Antibody Fv against a RiboL-PSP-HEPN domain-containing protein: a design run, change by change

The target is a RiboL-PSP-HEPN domain-containing protein from Actinomycetes; the sequence may be one domain of it.

Target sequence: MVEPRDPDGEQILQLLALHKYFLNADFLRDVFVRRIKRGQSPADTDPVTAMDDMIAMSLWYATVYVVIEGWRTANLADAELDVLLTDGHVDKLRRFRNQVFHYQSEYDNPKLLEFLGSDDADAHAATDWIKRTHAALGRAIQQAVEDLLPRR

Starting antibody, VH and VL, each chain numbered sequentially from its first residue: VH: QVQLVESGGGVVQPGRSLRLSCAASGFKFYRYFMHWVRQAPGKGLEWVAIIQMFIFKKYYADSVKGRFTISRDNSKNTLHLQMNSLRAEDTAIYYCARDLSELSRTRSDNGMDVWGQGTTVTVSS VL: QSVLTQPPSVSEAPRQRVTISCSGSSSNIGIKGVNWYQQFPGKAPKLLIYYNNKRPSGVSDRFSGSKSGTSASLAISGLQSEDEAYYYCAAWDDSTASAVFGGGTKLTVL

Structure prediction before any mutation:
Amino acid sequence: MVEPRDPDGEQILQLLALHKYFLNADFLRDVFVRRIKRGQSPADTDPVTAMDDMIAMSLWYATVYVVIEGWRTANLADAELDVLLTDGHVDKLRRFRNQVFHYQSEYDNPKLLEFLGSDDADAHAATDWIKRTHAALGRAIQQAVEDLLPRR
Amino acid sequence: QVQLVESGGGVVQPGRSLRLSCAASGFKFYRYFMHWVRQAPGKGLEWVAIIQMFIFKKYYADSVKGRFTISRDNSKNTLHLQMNSLRAEDTAIYYCARDLSELSRTRSDNGMDVWGQGTTVTVSS
Amino acid sequence: QSVLTQPPSVSEAPRQRVTISCSGSSSNIGIKGVNWYQQFPGKAPKLLIYYNNKRPSGVSDRFSGSKSGTSASLAISGLQSEDEAYYYCAAWDDSTASAVFGGGTKLTVL
């Protein structure tokens, strides 16, 4: 049995936990993408269906920040991800996550607008950044796991 | 005082473009789905487009697809309609309208409960 | 050739009751709530009824709506000269992913 104070054993367990959170984010992204890119369903303009799209997006986005939090806790480095995590969208996404996952007594909270953007240009910038960050997290976490596991 | 005010209408030749604007006041604009609806002279109402409050997913009537673009700026409380490749049959009064659905928990609670005064677009040679 | 079919006009004497019909299909009225709009000449439409029979704040209880199958009706009781206007039914249509309007009914108060 590996002792809890074995640094490599602790880091492997930490990375496996982080990978679990990434799988949640990856699943939620696929749910949202399938809902939006179907584009062919008349029901997509139904207000209830539109609300469900917003729920799926919000869960995905908030879960991406949880993965970022775990990546930072792991204290690892990745050249592409390090650049992405200096972007101003990171702090906006943290506040977005707080609105989605932490109970808020105030119904009307404009902090969602900070990340989502107020117009199409802002929305494209936020979407571009989170898509790239999601992909970079997946690649970087996989590489970190491979680097710690015994080869072959 | 909940209010919608359209602007940007005018007289243009076929093939030209216009951009309509709708200024909203007296309510939290970012909470609501928004529509454009038009009415040709002497004719009934025709729905044109809808836009979601945050995802900005957009839907259009078949008669305007590929030519018109709905957009919004939630920080300025404005709705827009970019109308390209205008045709004579686009001649109408254009209304912006707020949908009830912001507050709806059911599929049944929709409807255009606030309308602007309209802005007139005339497409002629 | 509106997706929703309304009579072009109806008329009735003051103080009487009139109904305006709206006929649709299983892709709209059959599964969606029906809205009714009143429009005076030169004015924007006004929402009178939503979800078949609900009245927004400020709409008189002389206006009532109903739905049966793929058809809907607007009833106006105690007709007044001020009720003379165009009336439009509307619903979402799932097959076209769009809002659809009836052709409108001109109400004349005799």
């Amino acid at each position: 049995m590996v002792e809890p104070r074995d640094p490599d054993g602790e880091q492997i367990l930490q990375l496996l936990a982080l990978h679990k959170y990434f799988l949640n984010a990856d699943f939620l992204r696929d749910v949202f993408v399938r809902r939006i890119k179907r584009g062919q369903s008349p029901a997509d303009t139904d207000p209830v269906t539109a609300m469900d799209d917003m729920i799926a997006m919000s869960l995905w986005y908030a879960t991406v920040y949880v993965v970022i939090e775990g990546w930072r806790t792991a204290n690892l480095a990745d050249a592409e991800l390090d650049v992405l995590l200096t972007d101003g969208h990171v702090d906006k996404l943290r506040r977005f996550r707080n609105q989605v996952f932490h109970y808020q007594s105030e119904y009307d909270n404009p902090k969602l607008l900070e990340f989502l953007g107020s117009d199409d240009a802002d929305a494209h910038a936020a979407t571009d950044w989170i898509k790239r960050t999601h992909a970079a997290l997946g690649r970087a976490i996989q590489q970190a796991v491979e680097d710690l596991l015994p080869r072959r | 005082q909940v209010q919608l005010v359209e602007s940007g209408g005018g007289v243009v030749q076929p093939g030209r473009s216009l951009r309509l604007s709708c200024a909203a006041s007296g309510f939290k604009f970012y909470r609501y789905f928004m529509h454009w609806v038009r009415q040709a002279p002497g004719k009934g109402l025709e729905w044109v487009a809808i836009i979601q409050m945050f995802i900005f997913k957009k839907y259009y009537a078949d008669s305007v697809k590929g030519r018109f673009t709905i957009s919004r700026d939630n920080s300025k409380n404005t709705l827009h309609l970019q109308m390209n490749s205008l045709r004579a049959e686009d001649t109408a009064i254009y209304y912006c309208a707020r949908d009830l659905s912001e507050l709806s928990r059911t599929r049944s609670d929709n409807g255009m409960d606030v309308w602007g005064q309209g802005t007139t677009v005339t497409v002629s040679s | 050739q509106s997706v929703l079919t309304q009579p072009p006009s109806v008329s009735e004497a003051p103080r009487q009751r009139v109904t305006i019909s709206c006929s649709g299909s299983s892709s709209n009225i059959g599964i969606k709530g029906v809205n009714w709009y009143q429009q005076f000449p030169g004015k924007a439409p006004k929402l009178l009824i939503y979800y078949n029979n609900k009245r927004p704040s400020g709409v008189s209880d002389r206006f009532s709506g109903s739905k049966s199958g793929t058809s809907a009706s607007l009833a106006i009781s105690g007709l007044q000269s001020e009720d003379e206007a165009y009336y439009y039914c509307a619903a979402w249509d799932d097959s076209t992913a769009s809002a659809v309007f009836g052709g409108g009914t001109k109400l004349t108060v005799l």

The structures here are computed models, and whether a change strengthens, weakens or preserves binding is likewise a computed judgement, not a measurement.

1. The variant with VH Phe56Tyr, VH Leu103Phe and VL Asp94Gly is predicted to engage the target less strongly than the parent, here the starting antibody, so the parent stays. Phe56 sits in CDR-H2, where its ring lies against target Ser118, Asp119, Asp120 and Ala123. Tyr56 keeps only Ala123 from that set and adds a hydrogen bond to the backbone of target Gly117. Position 103 in CDR-H3 has no steady contact before or after, and VL position 94 in CDR-L3 only grazes target Pro42 either way. VH Tyr59 also loses target Asp44. One possible reason is that the more polar tyrosine gives up more packing than its new hydrogen bond repays, though the three changes are not separated.

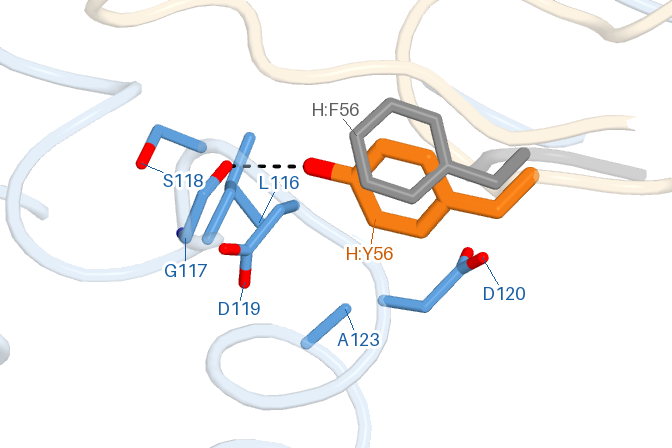
VH Phe56Tyr beside target Gly117, Ser118, Asp119, Asp120 and Ala123, with the old side chain in gray, the new one in orange and the target's residues in blue. In every panel, a dashed line is a polar contact in that particular model; the description keeps to bonds found in a majority of the models.

2. VH Ile55Leu together with VL Lys54Gln is likely, by prediction, neutral for binding relative to the parent, which is kept. Ile55, in CDR-H2, touches target Phe32, Asp53, Met54 and Met57; Leu55 holds on to Phe32 alone. VL position 54, in CDR-L2, has no steady target contact with either residue. Elsewhere, VH Tyr59 picks up target Gln40. Leucine and isoleucine are equally greasy and the same size, which may be why the swap is tolerated despite the shorter contact list.

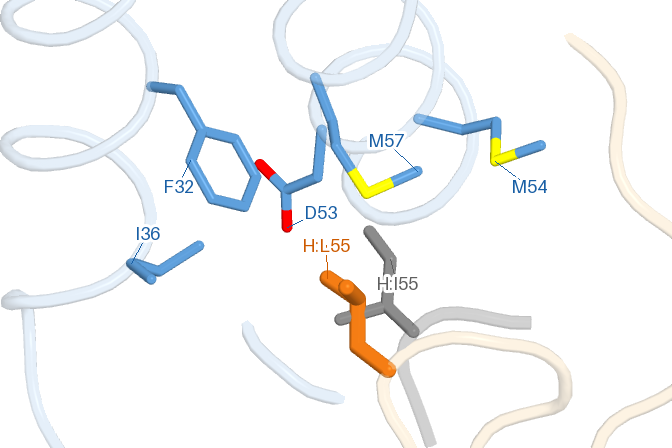
VH Ile55Leu with target Phe32, Ile36, Asp53, Met54 and Met57.

3. Predicted binding after VH Arg31Ser and VH Ser108Gly is about the same, and the parent is unchanged. Arg31, in CDR-H1, lies on target Tyr107 and forms a salt bridge with target Asp108. Ser31 is too short and uncharged to do either, and the neighboring VH Lys28 loses its own salt bridge with Asp108. In CDR-H3, Gly108 merely brushes target Val48, where Ser108 had no steady contact. The likely lesson is that charge pairing at this exposed edge adds little, although a small gain from Gly108 could be hiding a loss.

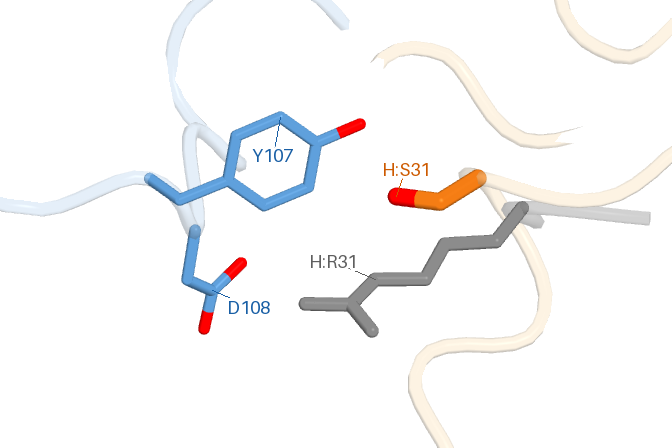
VH Arg31Ser with target Tyr107 and Asp108.

4. Think of VH Met53Leu, VH Ile55Leu and VL Lys32Arg as a neutral edit in the prediction; the parent stays as it is. Position 53, in CDR-H2, has no steady contact before or after. Leu55 again keeps target Phe32 and drops Asp53, Met54 and Met57, just as it does in design 2. In CDR-L1, Lys32 touches nothing steadily, while Arg32 hydrogen-bonds to the backbone of target Pro42 and rests on target Asp46. Those added contacts bring no visible gain, and the contacts alone don't say why.

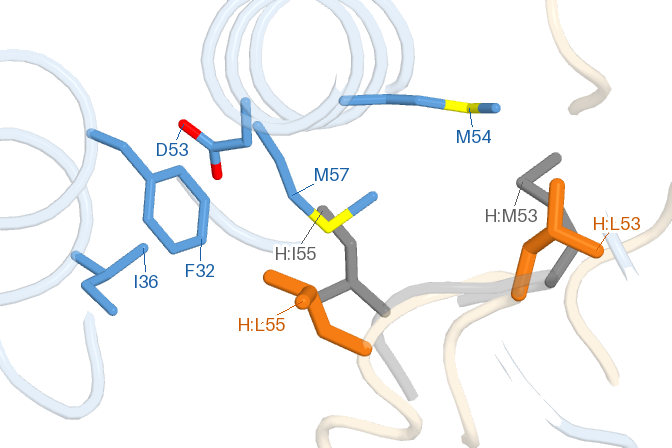
VH Met53Leu and VH Ile55Leu with target Phe32, Ile36, Asp53, Met54 and Met57.

5. The variant with VH Tyr30Asp and VH Arg31Pro is predicted to bind the target worse, and the parent is retained. Both positions are in CDR-H1. Tyr30 hydrogen-bonds to target Asp108 and packs against target Leu113; Asp30 keeps only Leu113. Pro31 loses both target Tyr107 and the salt bridge with Asp108. The modelled antibody also shifts on the target: VH Phe33 reaches Pro47, VH Phe54 reaches Met57 and VH Arg107 pairs with Asp52, while VH Ile55 leaves Asp53 and VH Ser101 leaves Pro47. Since losing Arg31 is tolerated in design 3, a plausible culprit is the new negative charge near target Asp108, but the pair is not split.

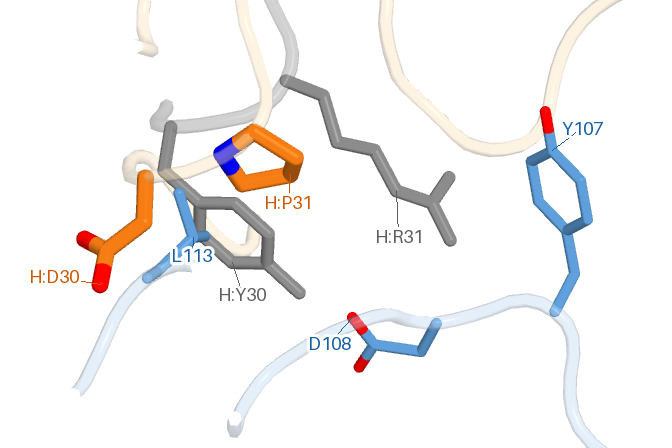
VH Tyr30Asp and VH Arg31Pro with target Tyr107, Asp108 and Leu113.

6. Mutant: VH Gln52Arg plus VH Asn110Tyr; predicted classification: affinity-enhancing. This design becomes the new parent. Gln52, in CDR-H2, barely meets target Ala50. Arg52 packs on Ala50 and Asp44 and forms salt bridges with Asp44 and Asp53, at the cost of sitting near the like-charged target Arg38. In CDR-H3, Asn110 only skims target Pro47, and Tyr110 has no steady contact in this model. VH Tyr59 gains Gln40, and VH Ser108 gains a hydrogen bond to Asp46. A positive charge facing two target aspartates is the likeliest source of the gain, though Tyr110 is not tested alone.

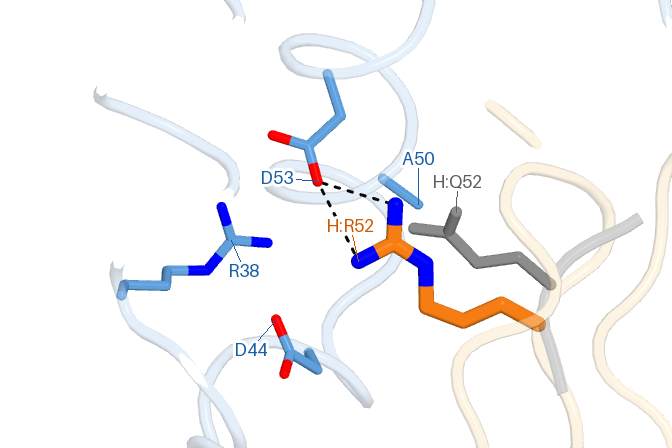
VH Gln52Arg with target Arg38, Asp44, Ala50 and Asp53.

7. The variant with VH Phe33Val, VH Phe54Ile and VH Ser108Asp is predicted to engage the target far less strongly than the parent, which therefore stands. Phe33, in CDR-H1, packs on target Thr45 and Ala50; Val33 reaches neither steadily. In CDR-H2, Ile54 keeps Met54 and even adds Leu116. In CDR-H3, Asp108 loses the hydrogen bond that Ser108 makes to target Asp46 and only grazes Val48. VL Lys32 now pairs with Asp46, and VH Ile50 loses Thr45. The smaller valine probably leaves a gap where the Phe33 ring was, but how the large loss divides among the three changes is unknown.

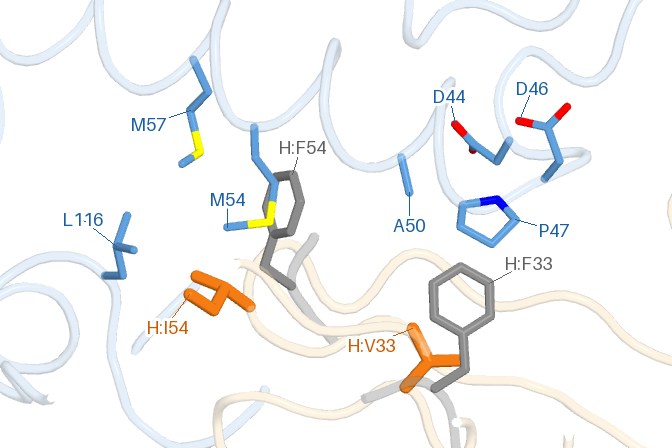
VH Phe33Val and VH Phe54Ile with target Asp44, Asp46, Pro47, Ala50, Met54, Met57 and Leu116.

8. VH Asp99Leu, VL Val34Phe and VL Ser98Pro together are likely beneficial for binding relative to the parent, according to the prediction, and this design takes over as parent. In CDR-H3, Asp99 has no steady contact, whereas Leu99 packs on target Pro47. In CDR-L3, Ser98 is also idle, and Pro98 packs on target Pro42. Phe34, in CDR-L1, touches the target no more than Val34 does. Around them, VH Lys57 gains a hydrogen bond to the backbone of Ile36, while VH Arg52 trades its salt bridge with Asp44 for packing on Asp53. Two nonpolar side chains meeting two target prolines would fit the gain, with the share of each change unresolved.

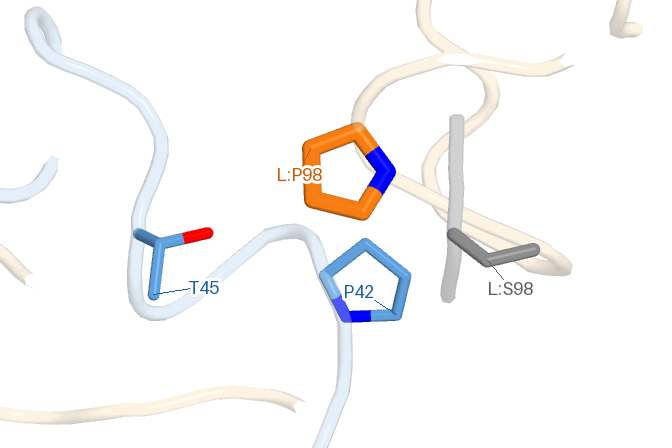
VL Ser98Pro with target Pro42 and Thr45, the old antibody laid onto the new pose.

9. Predicted binding after VH Tyr30Thr and VH Thr106Pro is about the same, so the parent carries on. Tyr30 hydrogen-bonds to target Asp108 and packs on Pro110 and Leu113; Thr30 keeps only Leu113. Position 106, in CDR-H3, just grazes target Val48 with either residue. VH Phe54 swaps Leu113 and Leu116 for Ala50, Asp53 and Met57, and VL Asp94 lets go of Ala43. The new Phe54 contacts may make up for what Tyr30 gives away. At the least, the bond to Asp108 doesn't look essential.

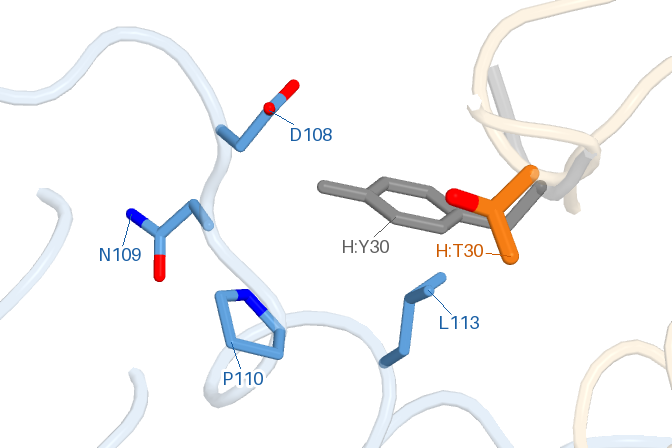
VH Tyr30Thr with target Asp108, Asn109, Pro110 and Leu113.

10. Think of VH Tyr30Val with VH Ser108Tyr as a predicted downgrade to binding; the parent is kept. Val30, like Thr30 before it, retains target Leu113 and loses Pro110 and the hydrogen bond to Asp108. In CDR-H3, Tyr108 packs on target Pro47 just as Ser108 does, and VH Ile55 gains Ile36. Because Thr30 drops the same contacts without a predicted penalty, those losses can't explain this result by themselves. The bulk of Tyr108 may be poorly accommodated, but the contact list doesn't show it.

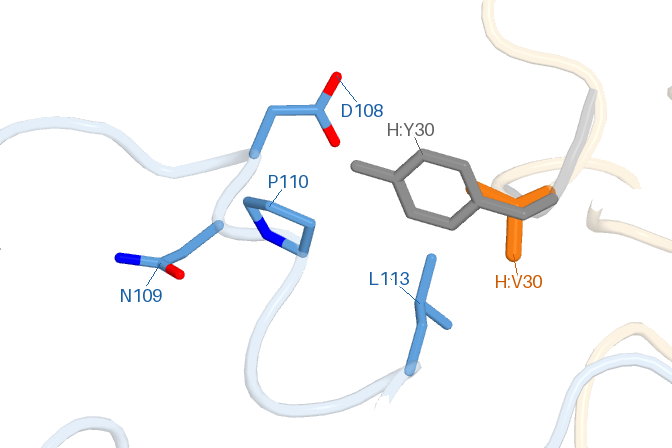
VH Tyr30Val with target Asp108, Asn109, Pro110 and Leu113.

11. The variant with VH Phe54Gly and VH Arg105Gly is predicted to bind the target far worse, and the parent remains. Phe54, in CDR-H2, packs on target Met54, Leu113 and Leu116; Gly54 hardly meets Met54. Arg105, in CDR-H3, lies on Met51 and Ile55 and forms a salt bridge with Asp52; Gly105 only skims Met51. Nearby, VH Tyr30 loses Pro110, VH Phe56 loses Ala123 and VH Lys57 loses its packing on Ile36. Glycine has no side chain, so a greasy contact and a charged one probably vanish together. Which matters more can't be told here.

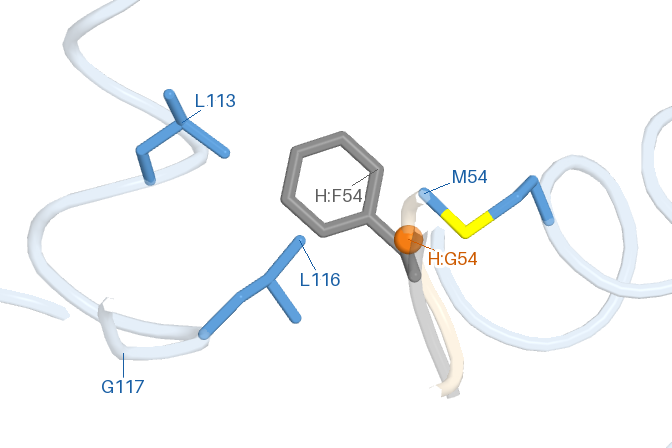
VH Phe54Gly with target Met54, Leu113, Leu116 and Gly117.

12. Mutant: VH Arg52Lys, VH Phe54Val and VH Leu103Pro; predicted classification: affinity-reducing. The parent is unchanged. Lys52 keeps most of what Arg52 does: the hydrogen bond to the backbone of target Asp44, the salt bridge with Asp53 and the packing on Thr45 and Ala50. Val54 holds Met54 but loses Leu113 and Leu116. In CDR-H3, Pro103 keeps Pro47 and Met51 and loses Ala50. With the charge at position 52 preserved, the loss more likely comes from the smaller side chain at 54, or from Pro103, than from lysine.

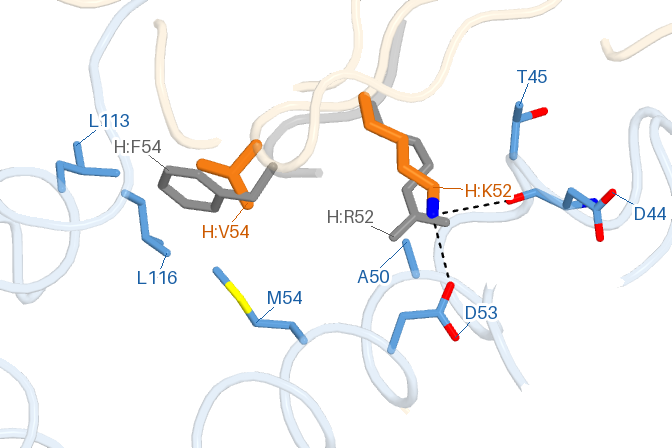
VH Arg52Lys and VH Phe54Val with target Asp44, Thr45, Ala50, Asp53, Met54, Leu113 and Leu116.

13. The variant with VH Lys57Tyr and VL Trp92His is predicted to engage the target less strongly than the parent, which holds its place. Lys57, in CDR-H2, packs on target Ile36 and Asp44 and hydrogen-bonds to the backbone of Ile36, despite the like charge of nearby Arg38. Tyr57 keeps Asp44, gains Gln40 and loses Ile36. In CDR-L3, Trp92 covers Thr45, Asp46 and Pro47; His92 touches only Pro42. VL Pro98 moves from Pro42 to Thr45, and VH Ser108 gains a bond to Asp46. Histidine's smaller, more polar ring probably covers less of this surface, but Tyr57 may share the blame.

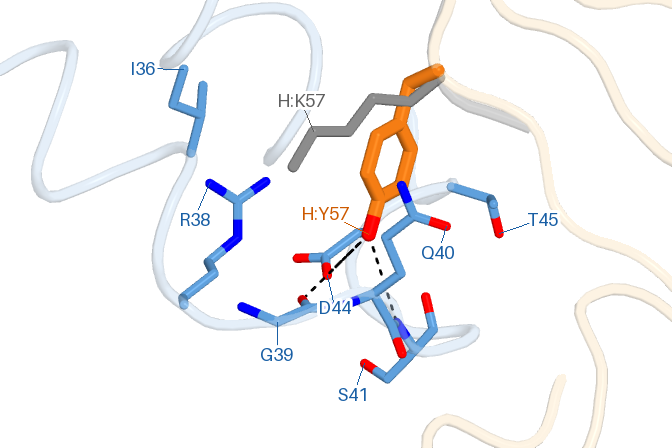
VH Lys57Tyr with target Ile36, Arg38, Gly39, Gln40, Ser41, Asp44 and Thr45.

14. VH Phe54Ile, VH Phe56Gly and VH Arg105Lys together are likely detrimental to binding relative to the parent, again by prediction, so the parent stays. Ile54 keeps target Leu113 and Leu116 but loses Met54. Gly56 gives up everything Phe56 holds: Ser118, Asp119, Asp120 and Ala123. Lys105 retains Met51 and the salt bridge with Asp52, losing only Ile55. The backbone of VH Leu103 gains a hydrogen bond to Tyr107, while VH Ile55 loses Phe32. The emptied position 56 is the plainest loss of contact and a reasonable suspect, though not a proven one.

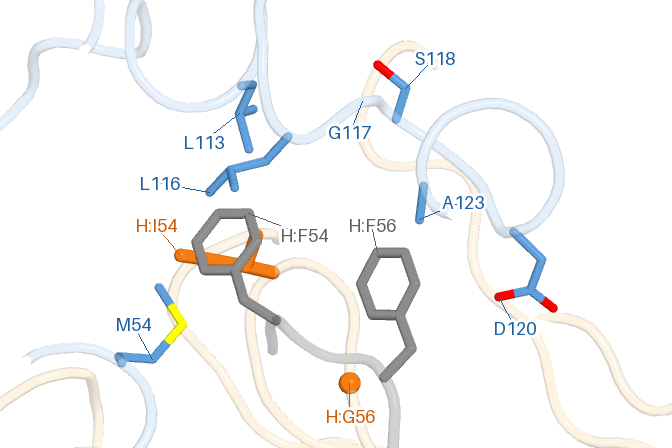
VH Phe54Ile and VH Phe56Gly with target Met54, Leu113, Leu116, Gly117, Ser118, Asp120 and Ala123.

15. Predicted binding after VH Arg31Lys and VH Arg52Phe is weaker, and the parent is not replaced. Lys31 exchanges target Tyr107 for packing and a salt bridge with Asp108, while VH Tyr30 loses its hydrogen bond to that same aspartate. Phe52 still packs on Thr45 and Ala50 but can't pair with Asp53 or hydrogen-bond to the backbone of Asp44. VH Lys57 swings over to make both of those contacts, abandoning the backbone of Ile36. Losing a positive charge beside acidic residues is the likely reason, with Lys57 covering only part of the gap.

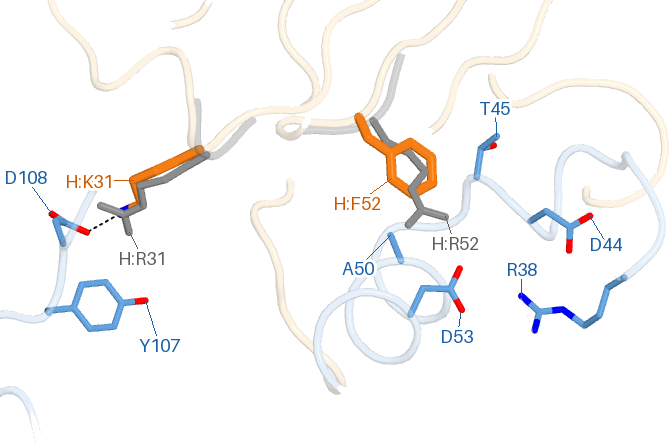
VH Arg31Lys and VH Arg52Phe with target Arg38, Asp44, Thr45, Ala50, Asp53, Tyr107 and Asp108.

The overall best is therefore the design from paragraph 8, predicted to bind far more strongly than the starting antibody. It carries VH Gln52Arg, Asp99Leu and Asn110Tyr, with VL Val34Phe and Ser98Pro: VH: QVQLVESGGGVVQPGRSLRLSCAASGFKFYRYFMHWVRQAPGKGLEWVAIIRMFIFKKYYADSVKGRFTISRDNSKNTLHLQMNSLRAEDTAIYYCARLLSELSRTRSDYGMDVWGQGTTVTVSS VL: QSVLTQPPSVSEAPRQRVTISCSGSSSNIGIKGFNWYQQFPGKAPKLLIYYNNKRPSGVSDRFSGSKSGTSASLAISGLQSEDEAYYYCAAWDDSTAPAVFGGGTKLTVL

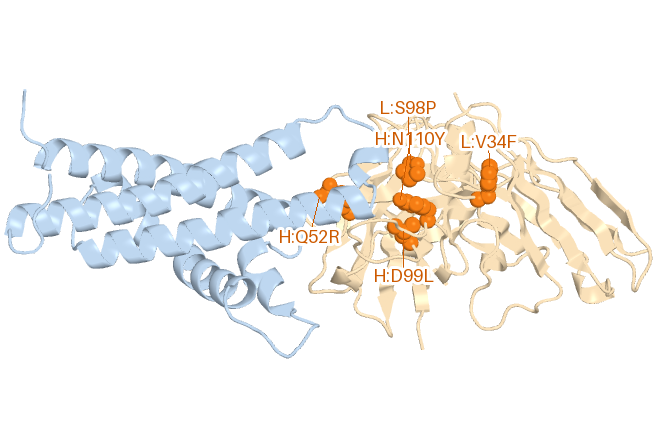
The whole final complex, target in pale blue and antibody in pale orange, with the side chains that differ from the start shown as orange spheres.

What does this target want from a binder? The predictions favor a greasy CDR-H2 ridge set among well-placed positive charges. At VH 54, a large aromatic side chain suits target Met54, Leu113 and Leu116; Ile, Val and Gly all appear in weaker designs, though never alone. VH 56 likewise favors Phe over Tyr or Gly, with the same caveat. VH 55 is more forgiving, since Leu does about as well as Ile.

At VH 52, a positive charge facing target Asp44 and Asp53 is favored: Arg arrives with a gain and Phe with a loss, while Lys keeps most of the contacts in a design that is weaker for reasons not isolated. Keeping Lys at VH 57 and Arg at VH 105 also looks prudent. Around target Pro42 and Pro47, the predictions favor nonpolar contacts from VH Leu99 and VL Pro98, and a broad Trp at VL 92.

CDR-H1 is mixed. Phe33 seems worth keeping, Arg31 can become Ser at no predicted cost, and position 30 accepts Thr. Avoid adding negative charge near target Asp108 or Asp46, shrinking the aromatic residues of CDR-H2, and counting contacts as if each were worth the same: several disappear here with no predicted penalty. Most changes were tested in groups, so single changes at VH 54, 56 and 52 would be the most useful next check.